The surface covered by the starting nanobody lay on a YopX protein domain-containing protein, where nonpolar side chains from strands and loops adjoined a short helix and the acidic end of the chain. All three of the binder's complementarity-determining regions (CDRs) reached it. Structures and effects on binding alike came from a prediction model, and none was measured.

Target sequence: MEFKIWDNANKIMYHNAELIDDDKWNFGRLHHNIHCTTCVTVGKVDKNNNNIFTFDMLEIDGLMFYVDEIIDGVANIRGLNANIVESLANFDSKDIKIIGSYLELE

Starting nanobody: QVQLQESGGGLVQAGGSLRLSCAASERDDLILAMGWFRQGPGKEREFAAAINRIKPSTYYADSVKGRFTISRDNDKNTVYLQMNSLKPDDTAVYYCAAGAVLRLRDLSNEDRVDYWGQGTQVTVSS

Here is the predicted structure of the unmutated complex.
């Protein structure tokens, strides 16, 4: 399973966090760090065939969402500028564009 | 297509204050940051300030930090630049800028700006 880990203290997104293994960091140290948030794949790709992760920001039909949570194996998305909650399952991958991560939004 | 319209420019004495406004013609969900650049006589355009439209984040150039305050009214699709303790060196055309950047500091790079206003002149007399 592919992971990203956001380190809010240092403002670093660790990609492929499951593969990190050096003198300072490994997956376990990052995942359990109190300043870090682990992002997991939701089992769906965007229009560019990139995996969608929790907390990803998505453009769909000119509107911005972010992946809020996974409930019963289904990712929910929340509107960035509107109080809307939708199931990501309601949208086709060809209509979804990953913009970045909500965690990186400053 | 979003259009940015600045207002509030004018002539002010040194030490005075001025408030600029920038209204966007329509709501664009993809615009996550808005801000201001300025271009003084004979100078290159430089970043002044930026604000995040979603989170309560602001970012300022060192030359204006503490004197300028950027704020927003999302219901009106408008950002404001309150300029206090104005100096003759603040004389410039002030441009509103907007972009889809996630990190506010990235708006300070002109290549990351998606929409520009036409500019409003601010002149600070001694």
């Amino acid at each position: 399973m592919e992971f990203k880990i956001w380190d809010n203290a240092n403002k670093i997104m660790y990609h492929n966090a499951e593969l990190i293994d050096d003198d300072k960091w490994n997956f376990g140290r990052l995942h359990h760090n109190i300043h870090c948030t682990t992002c997991v794949t939701v089992g769906k790709v965007d229009k560019n065939n990139n995996n969608i992760f929790t907390f990803d920001m998505l453009e769909i039909d000119g509107l911005m969402f972010y992946v809020d949570e996974i409930i019963d194996g289904v990712a929910n998305i929340r509107g960035l500028n509107a109080n809307i909650v939708e199931s990501l399952a309601n949208f086709d991958s060809k209509d979804i564009k990953i913009i970045g991560s909500y965690l990186e939004l400053e | 297509q979003v259009q940015l319209q600045e207002s509030g420019g004018g002539l002010v004495q040194a030490g005075g204050s001025l408030r600029l406004s920038c209204a966007a013609s329509e709501r664009d969900d993809l615009i996550l940051a808005m801000g201001w650049f300025r271009q003084g006589p004979g100078k290159e355009r430089e970043f002044a300030a930026a604000i995040n439209r979603i989170k309560p984040s602001t970012y300022y150039a060192d030359s204006v930090k503490g004197r300028f305050t950027i704020s927003r009214d999302n219901d009106k699709n408008t950002v404001y630049l309150q300029m206090n303790s104005l100096k003759p060196d603040d004389t410039a055309v002030y441009y509103c800028a907007a972009g889809a950047v996630l990190r506010l500091r990235d708006l300070s790079n002109e290549d990351r700006v998606d929409y520009w206003g036409q500019g409003t002149q601010v002149t600070v007399s001694s």

Residues were numbered sequentially along each chain, without an antibody numbering scheme. Each mutant was built on and compared with the baseline, the best design up to that point.

## L102F

The binder's Leu102, in CDR3, lay against the target's Met57 and shared a backbone hydrogen bond with its Glu106. With L102F, predicted affinity decreased. The complex could not be modelled reliably, perhaps because the rigid ring fitted this spot poorly.

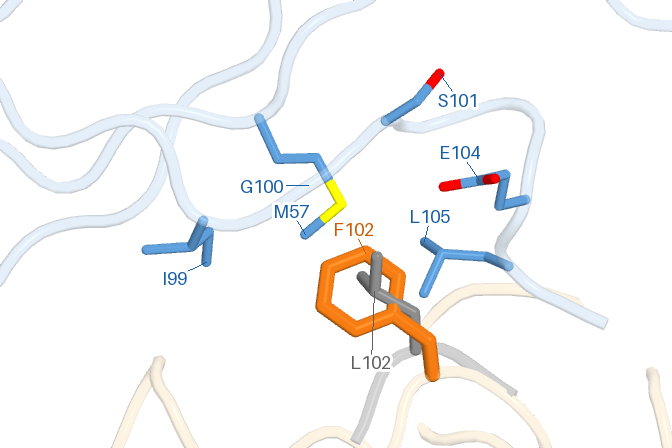
L102F near the target's Met57 and Leu105, with the old side chain gray, the new one orange and target residues blue. Dashes in these pictures mark polar contacts in a single prediction; the text goes by what most predictions agree on, which may be fewer bonds.

## L102S

L102S put a small polar residue at the same position facing the target's Met57. Predicted affinity again decreased, and the binder's placement was uncertain. Together, these mutants suggested that both leucine's shape and its nonpolar bulk mattered.

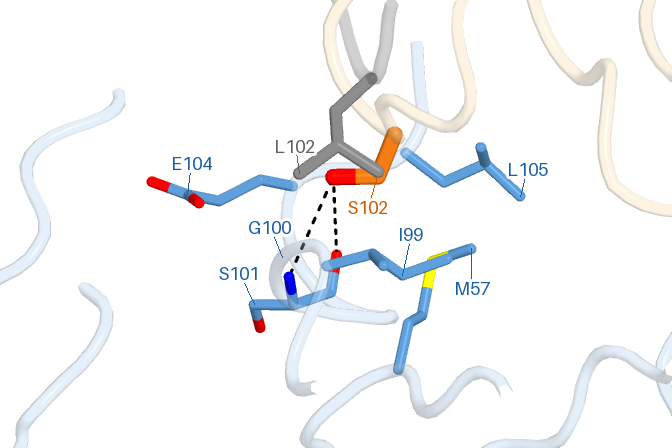
L102S near the target's Met57, Ile99 and Leu105.

## N52G

N52G removed a CDR2 side chain from a position that touched the target's Glu106 and hydrogen-bonded to its backbone. Predicted affinity increased greatly, making this the baseline. Gly52 only grazed Glu106, but the binder's Leu32 gained contact with the target's Met64, and Leu102 with its Leu105. The extra room or flexibility probably let these nonpolar surfaces settle together.

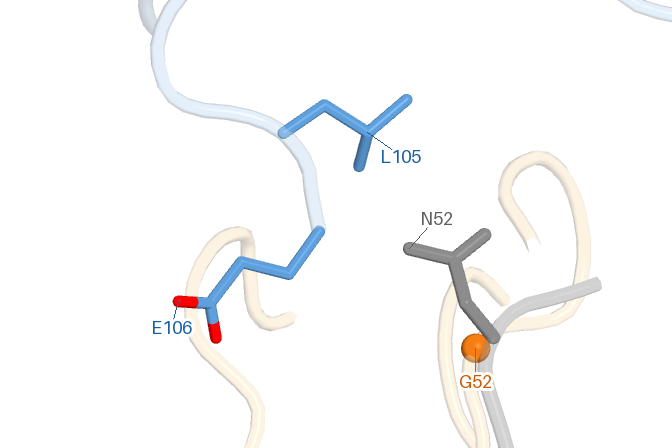
N52G beside the target's Leu105 and Glu106.

## P56E

P56E replaced a CDR2 proline that had no persistent contact with the target. Predicted affinity was essentially unchanged, and the baseline stood. The glutamate merely brushed the target's Glu106, consistent with a peripheral position.

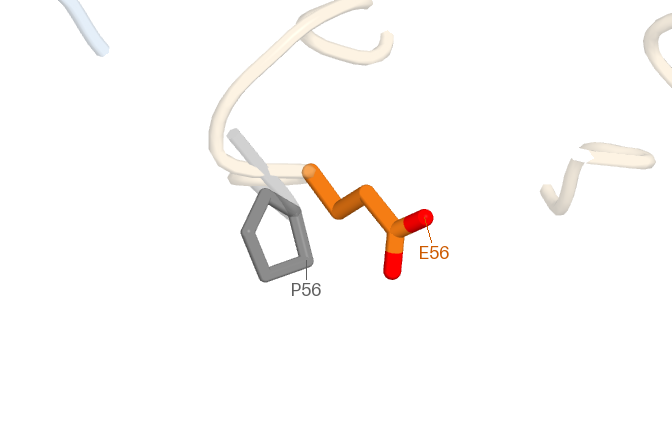
P56E, with no target residue near enough to be drawn.

## S57I

The binder's Ser57, which rested against the target's Glu106, was enlarged by S57I. A decrease in predicted affinity followed. Isoleucine kept that contact, but the binder's Lys55 lost its backbone hydrogen bond to the target's Tyr102 and its packing against Leu105, suggesting that added bulk displaced the loop.

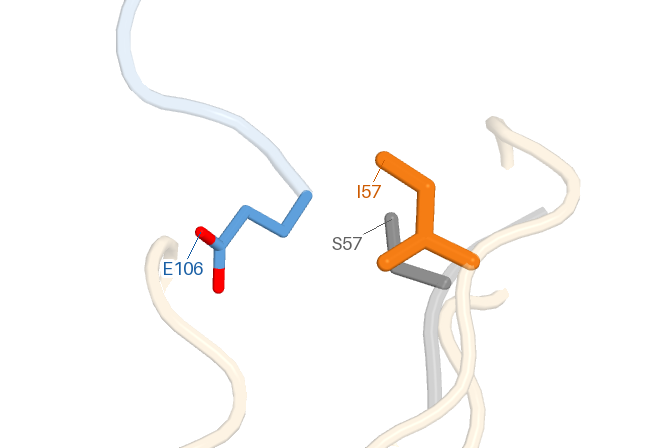
S57I beside the target's Glu106.

## R53T/P56E

R53T/P56E changed the binder's Arg53, hydrogen-bonded in the baseline to the target's Asn81, along with the noncontacting Pro56. Predicted affinity increased, and both mutations were carried forward. Thr53 made no lasting contact and Glu56 hardly any, but the binder's Lys55 now touched the target's Glu106, and Ser57 hydrogen-bonded to the Glu106 backbone. Since P56E alone had been neutral, R53T probably helped reseat the loop, though it may have needed its partner.

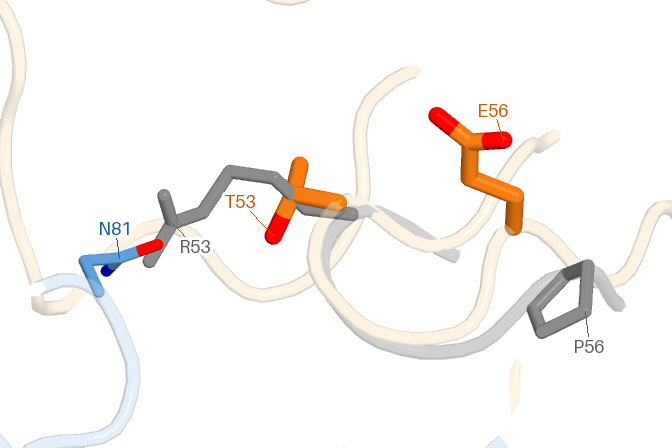
R53T/P56E with the target's Asn81.

## E56R

E56R reversed the charge of a binder residue that just skimmed the target's Glu106. Predicted affinity stayed about level, so Glu56 remained. Arginine made equally little contact, and the binder's Lys55 lost its packing against Glu106. Charge here appeared unimportant.

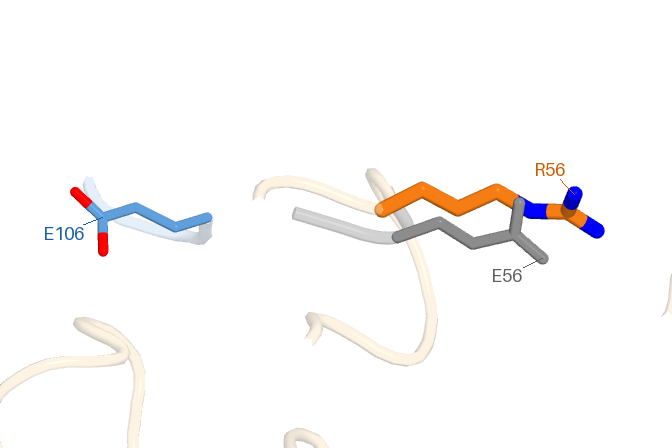
E56R near the target's Glu106.

## D29S

D29S shortened a CDR1 aspartate that touched the target's Leu63, Met64 and Asn81, hydrogen-bonding to Asn81 and the Met64 backbone. Predicted affinity decreased. Serine bonded instead to the target's Gly62 backbone. The binder's Leu102 gained contact with the target's Glu104, while Ser57 lost its hydrogen bond to Glu106. A hydroxyl apparently could not replace the carboxylate's network.

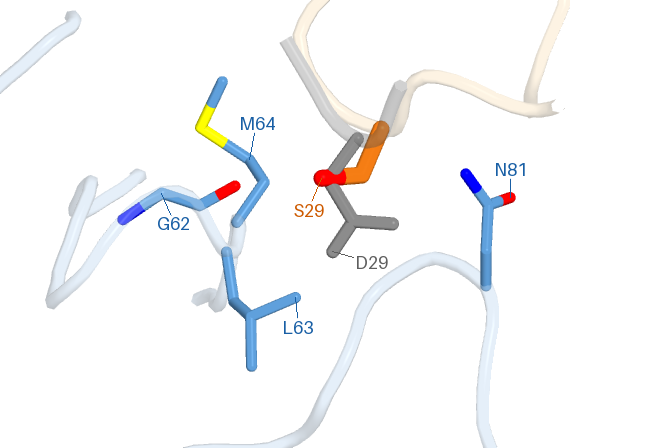
D29S among the target's Gly62, Leu63, Met64 and Asn81.

## I54V/K55F

The binder's Ile54 contacted the target's Leu80 and Leu105, while Lys55 touched its Tyr102, Leu105 and Glu106 and hydrogen-bonded to the backbones of the first two. I54V/K55F produced a large decrease in predicted affinity, with no dependable binding arrangement. Reduced nonpolar bulk, loss of the positive charge, or both could have been responsible.

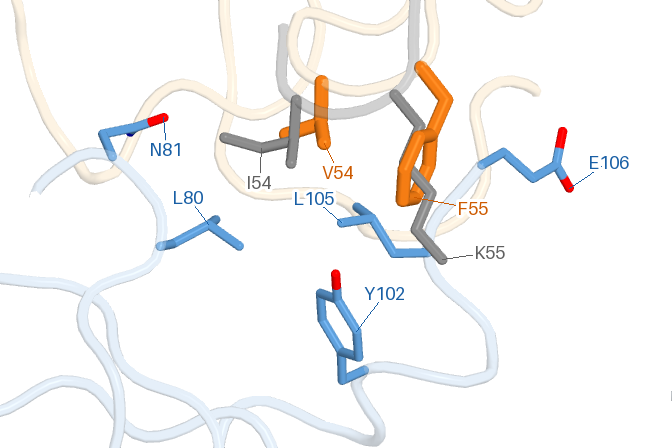
I54V/K55F near the target's Leu80, Tyr102, Leu105 and Glu106.

## L32I/L102D

L32I/L102D altered two binder leucines that shared the target's Met57 and Leu105. Leu32 also touched Met64, while Leu102 touched Gly100 and bonded to the Glu106 backbone. Predicted affinity decreased sharply. Ile32 retained only Met64, Asp102 lay near the target's like-charged Glu104, and the binder's Arg103 left Glu106. Repulsion and lost packing plausibly both contributed, but their shares could not be separated.

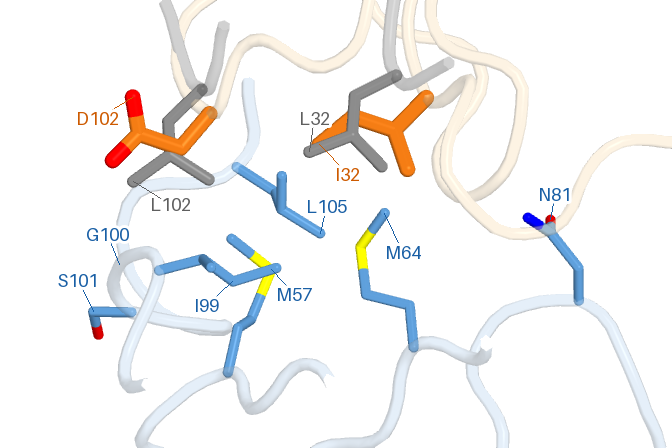
L32I/L102D near the target's Met57, Met64 and Leu105.

## E56T/S57L

E56T/S57L replaced the binder's peripheral Glu56 and its Ser57, which touched and hydrogen-bonded to the target's Glu106. The pair greatly decreased predicted affinity and left the binder's position unresolved. Earlier single mutants made bulk at position 57 the likelier cause, although neither mutation was tested alone.

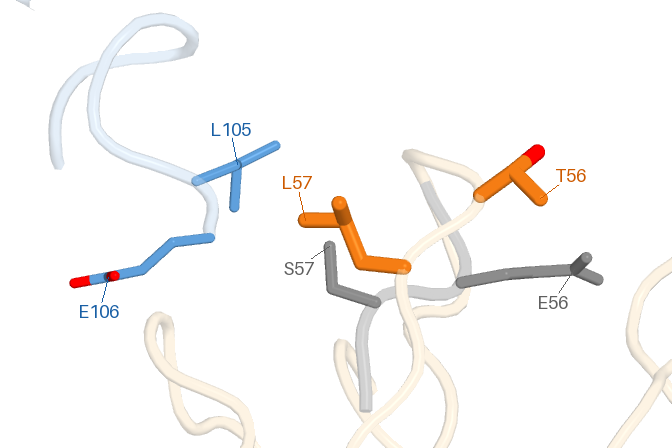
E56T/S57L near the target's Leu105 and Glu106.

## I54P/K55I

I54P/K55I changed the CDR2 pair spanning the target's Leu80, Tyr102, Leu105 and Glu106. Predicted affinity decreased steeply, and no trustworthy complex emerged. Proline may have distorted the loop, and isoleucine could not supply lysine's hydrogen bonds.

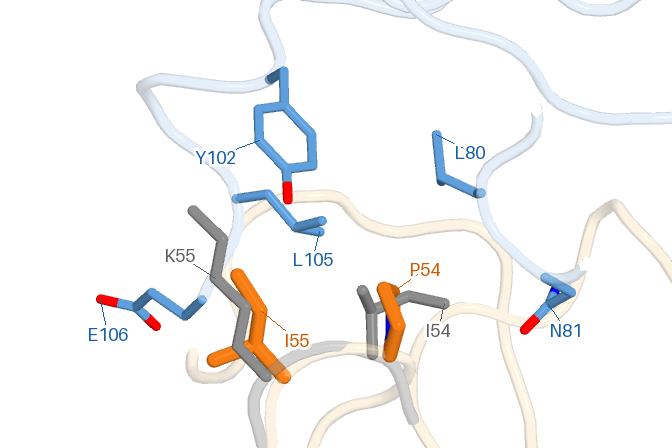
I54P/K55I laid onto the baseline's pose, near the target's Leu80, Tyr102 and Leu105.

## I54L/S57V

I54L/S57V reshaped the binder's contact with the target's Leu80 and Leu105 and removed the serine hydroxyl beside Glu106. There was a large decrease in predicted affinity, and the docking was ambiguous. Valine might have crowded the site as isoleucine seemed to, but an effect of I54L could not be excluded.

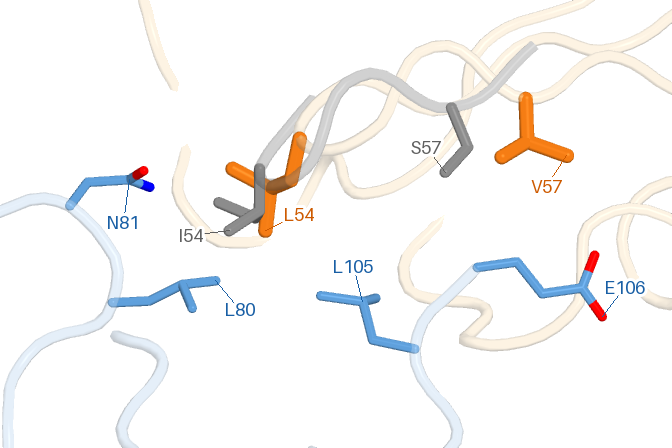
I54L/S57V near the target's Leu80, Leu105 and Glu106.

## L32Q

L32Q introduced an amide where the binder's CDR1 leucine met the target's Met57, Met64 and Leu105. Predicted affinity decreased greatly, with no well-defined complex. Burying a polar group among these nonpolar side chains was probably costly.

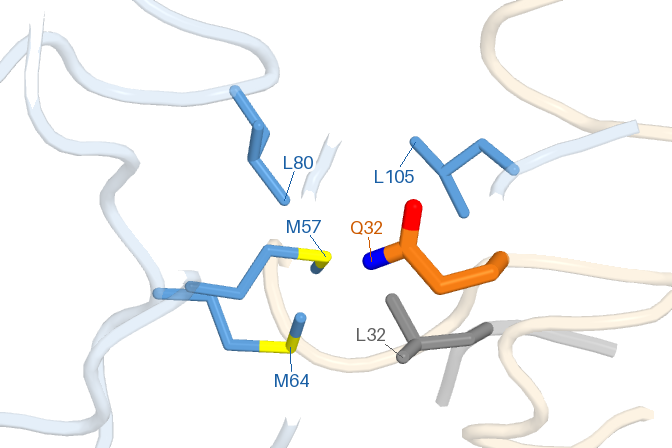
L32Q among the target's Met57, Met64 and Leu105.

## K55R

K55R kept the positive charge of the binder residue lying against the target's Tyr102, Leu105 and Glu106. Predicted affinity hardly moved, and lysine was retained. Arginine touched Tyr102 and Glu106 without the backbone hydrogen bonds, so a long, positive side chain may have mattered more than those particular bonds.

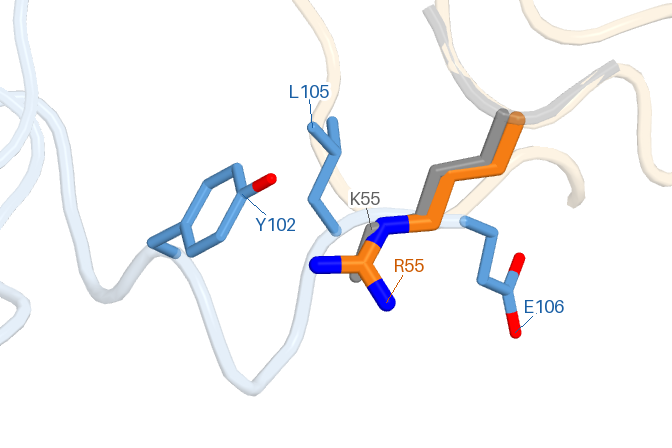
K55R beside the target's Tyr102, Leu105 and Glu106.

## L104G

The binder's Leu104, in CDR3, hydrogen-bonded through its backbone to the target's Glu106. L104G brought a large decrease in predicted affinity and no credible placement. Glycine retains the backbone groups, so that bond alone did not explain the result; leucine may have supported the loop's shape.

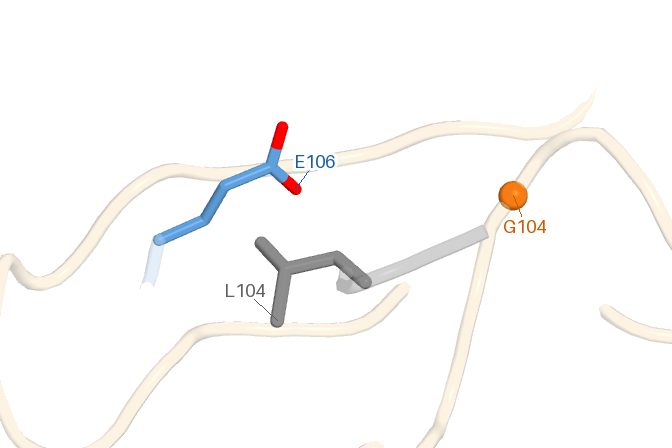
L104G laid onto the baseline's pose, beside the target's Glu106.

## A100Q

A100Q lengthened a CDR3 alanine that had no consistent target contact. Predicted affinity increased, and the mutant became the baseline. Gln100 reached the target's Ile99, probably extending the interface through its longer side chain.

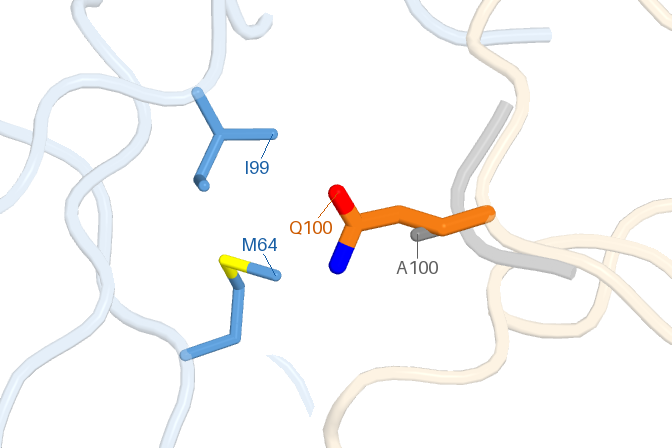
A100Q near the target's Met64 and Ile99.

## L104F

L104F placed a ring on the binder residue whose backbone bonded to the target's Glu106. Predicted affinity decreased greatly. Phe104 touched Glu106, the binder's Arg105 formed a salt bridge with it, and Leu30 gained contact with the target's Met64. However, the binder's Leu32 lost Met64 and Leu105, and Lys55 lost its bond to the target's Tyr102. As with glycine, an altered loop shape may have unsettled the interface.

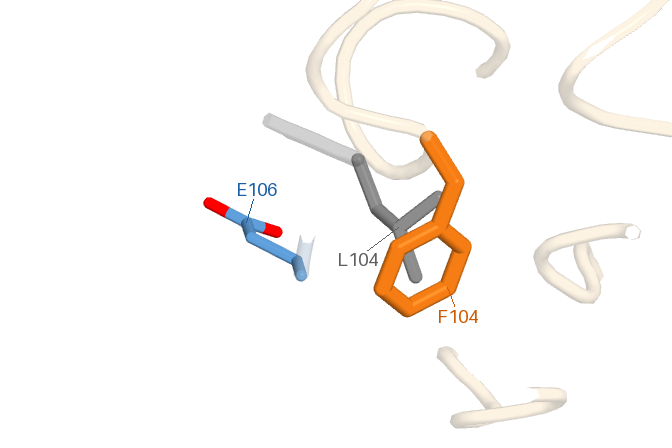
L104F beside the target's Glu106.

## The resulting design

The best design carried N52G/R53T/P56E/A100Q. Its interface was modelled with confidence, and its predicted affinity was far above that of the starting nanobody.

Final sequence: QVQLQESGGGLVQAGGSLRLSCAASERDDLILAMGWFRQGPGKEREFAAAIGTIKESTYYADSVKGRFTISRDNDKNTVYLQMNSLKPDDTAVYYCAAGQVLRLRDLSNEDRVDYWGQGTQVTVSS

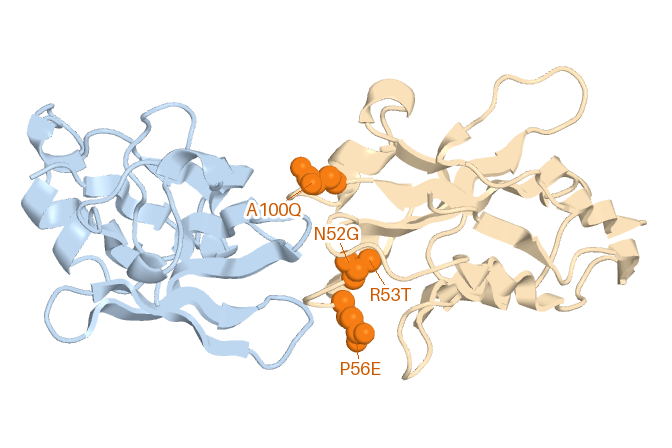
The final complex, with the target pale blue, the binder pale orange and side chains differing from the start as orange spheres.

The predictions favored leucines at binder positions 32 and 102, covering the nonpolar patch of the target's Met57, Met64 and Leu105. Asp29 was favored for hydrogen bonding to the target's Met64 backbone and Asn81, and Gln100 for reaching its Ile99. In CDR2, they favored glycine at 52, lysine or arginine at 55 facing the target's helix, and a small serine at 57. Ile54 covered the target's Leu80 and Leu105, though it was never varied alone. Thr53 helped in combination with Glu56, and position 56 appeared tolerant.

The target's terminal Glu106 was held by the binder's Ser57, Leu102, Arg103 and Leu104, largely through hydrogen bonds involving backbone atoms. The predictions disfavored polar residues against the nonpolar patch, rings at binder positions 102 and 104, glycine at 104 and nonpolar bulk at 57. Added polar contacts were not enough when they came at the expense of the nonpolar packing.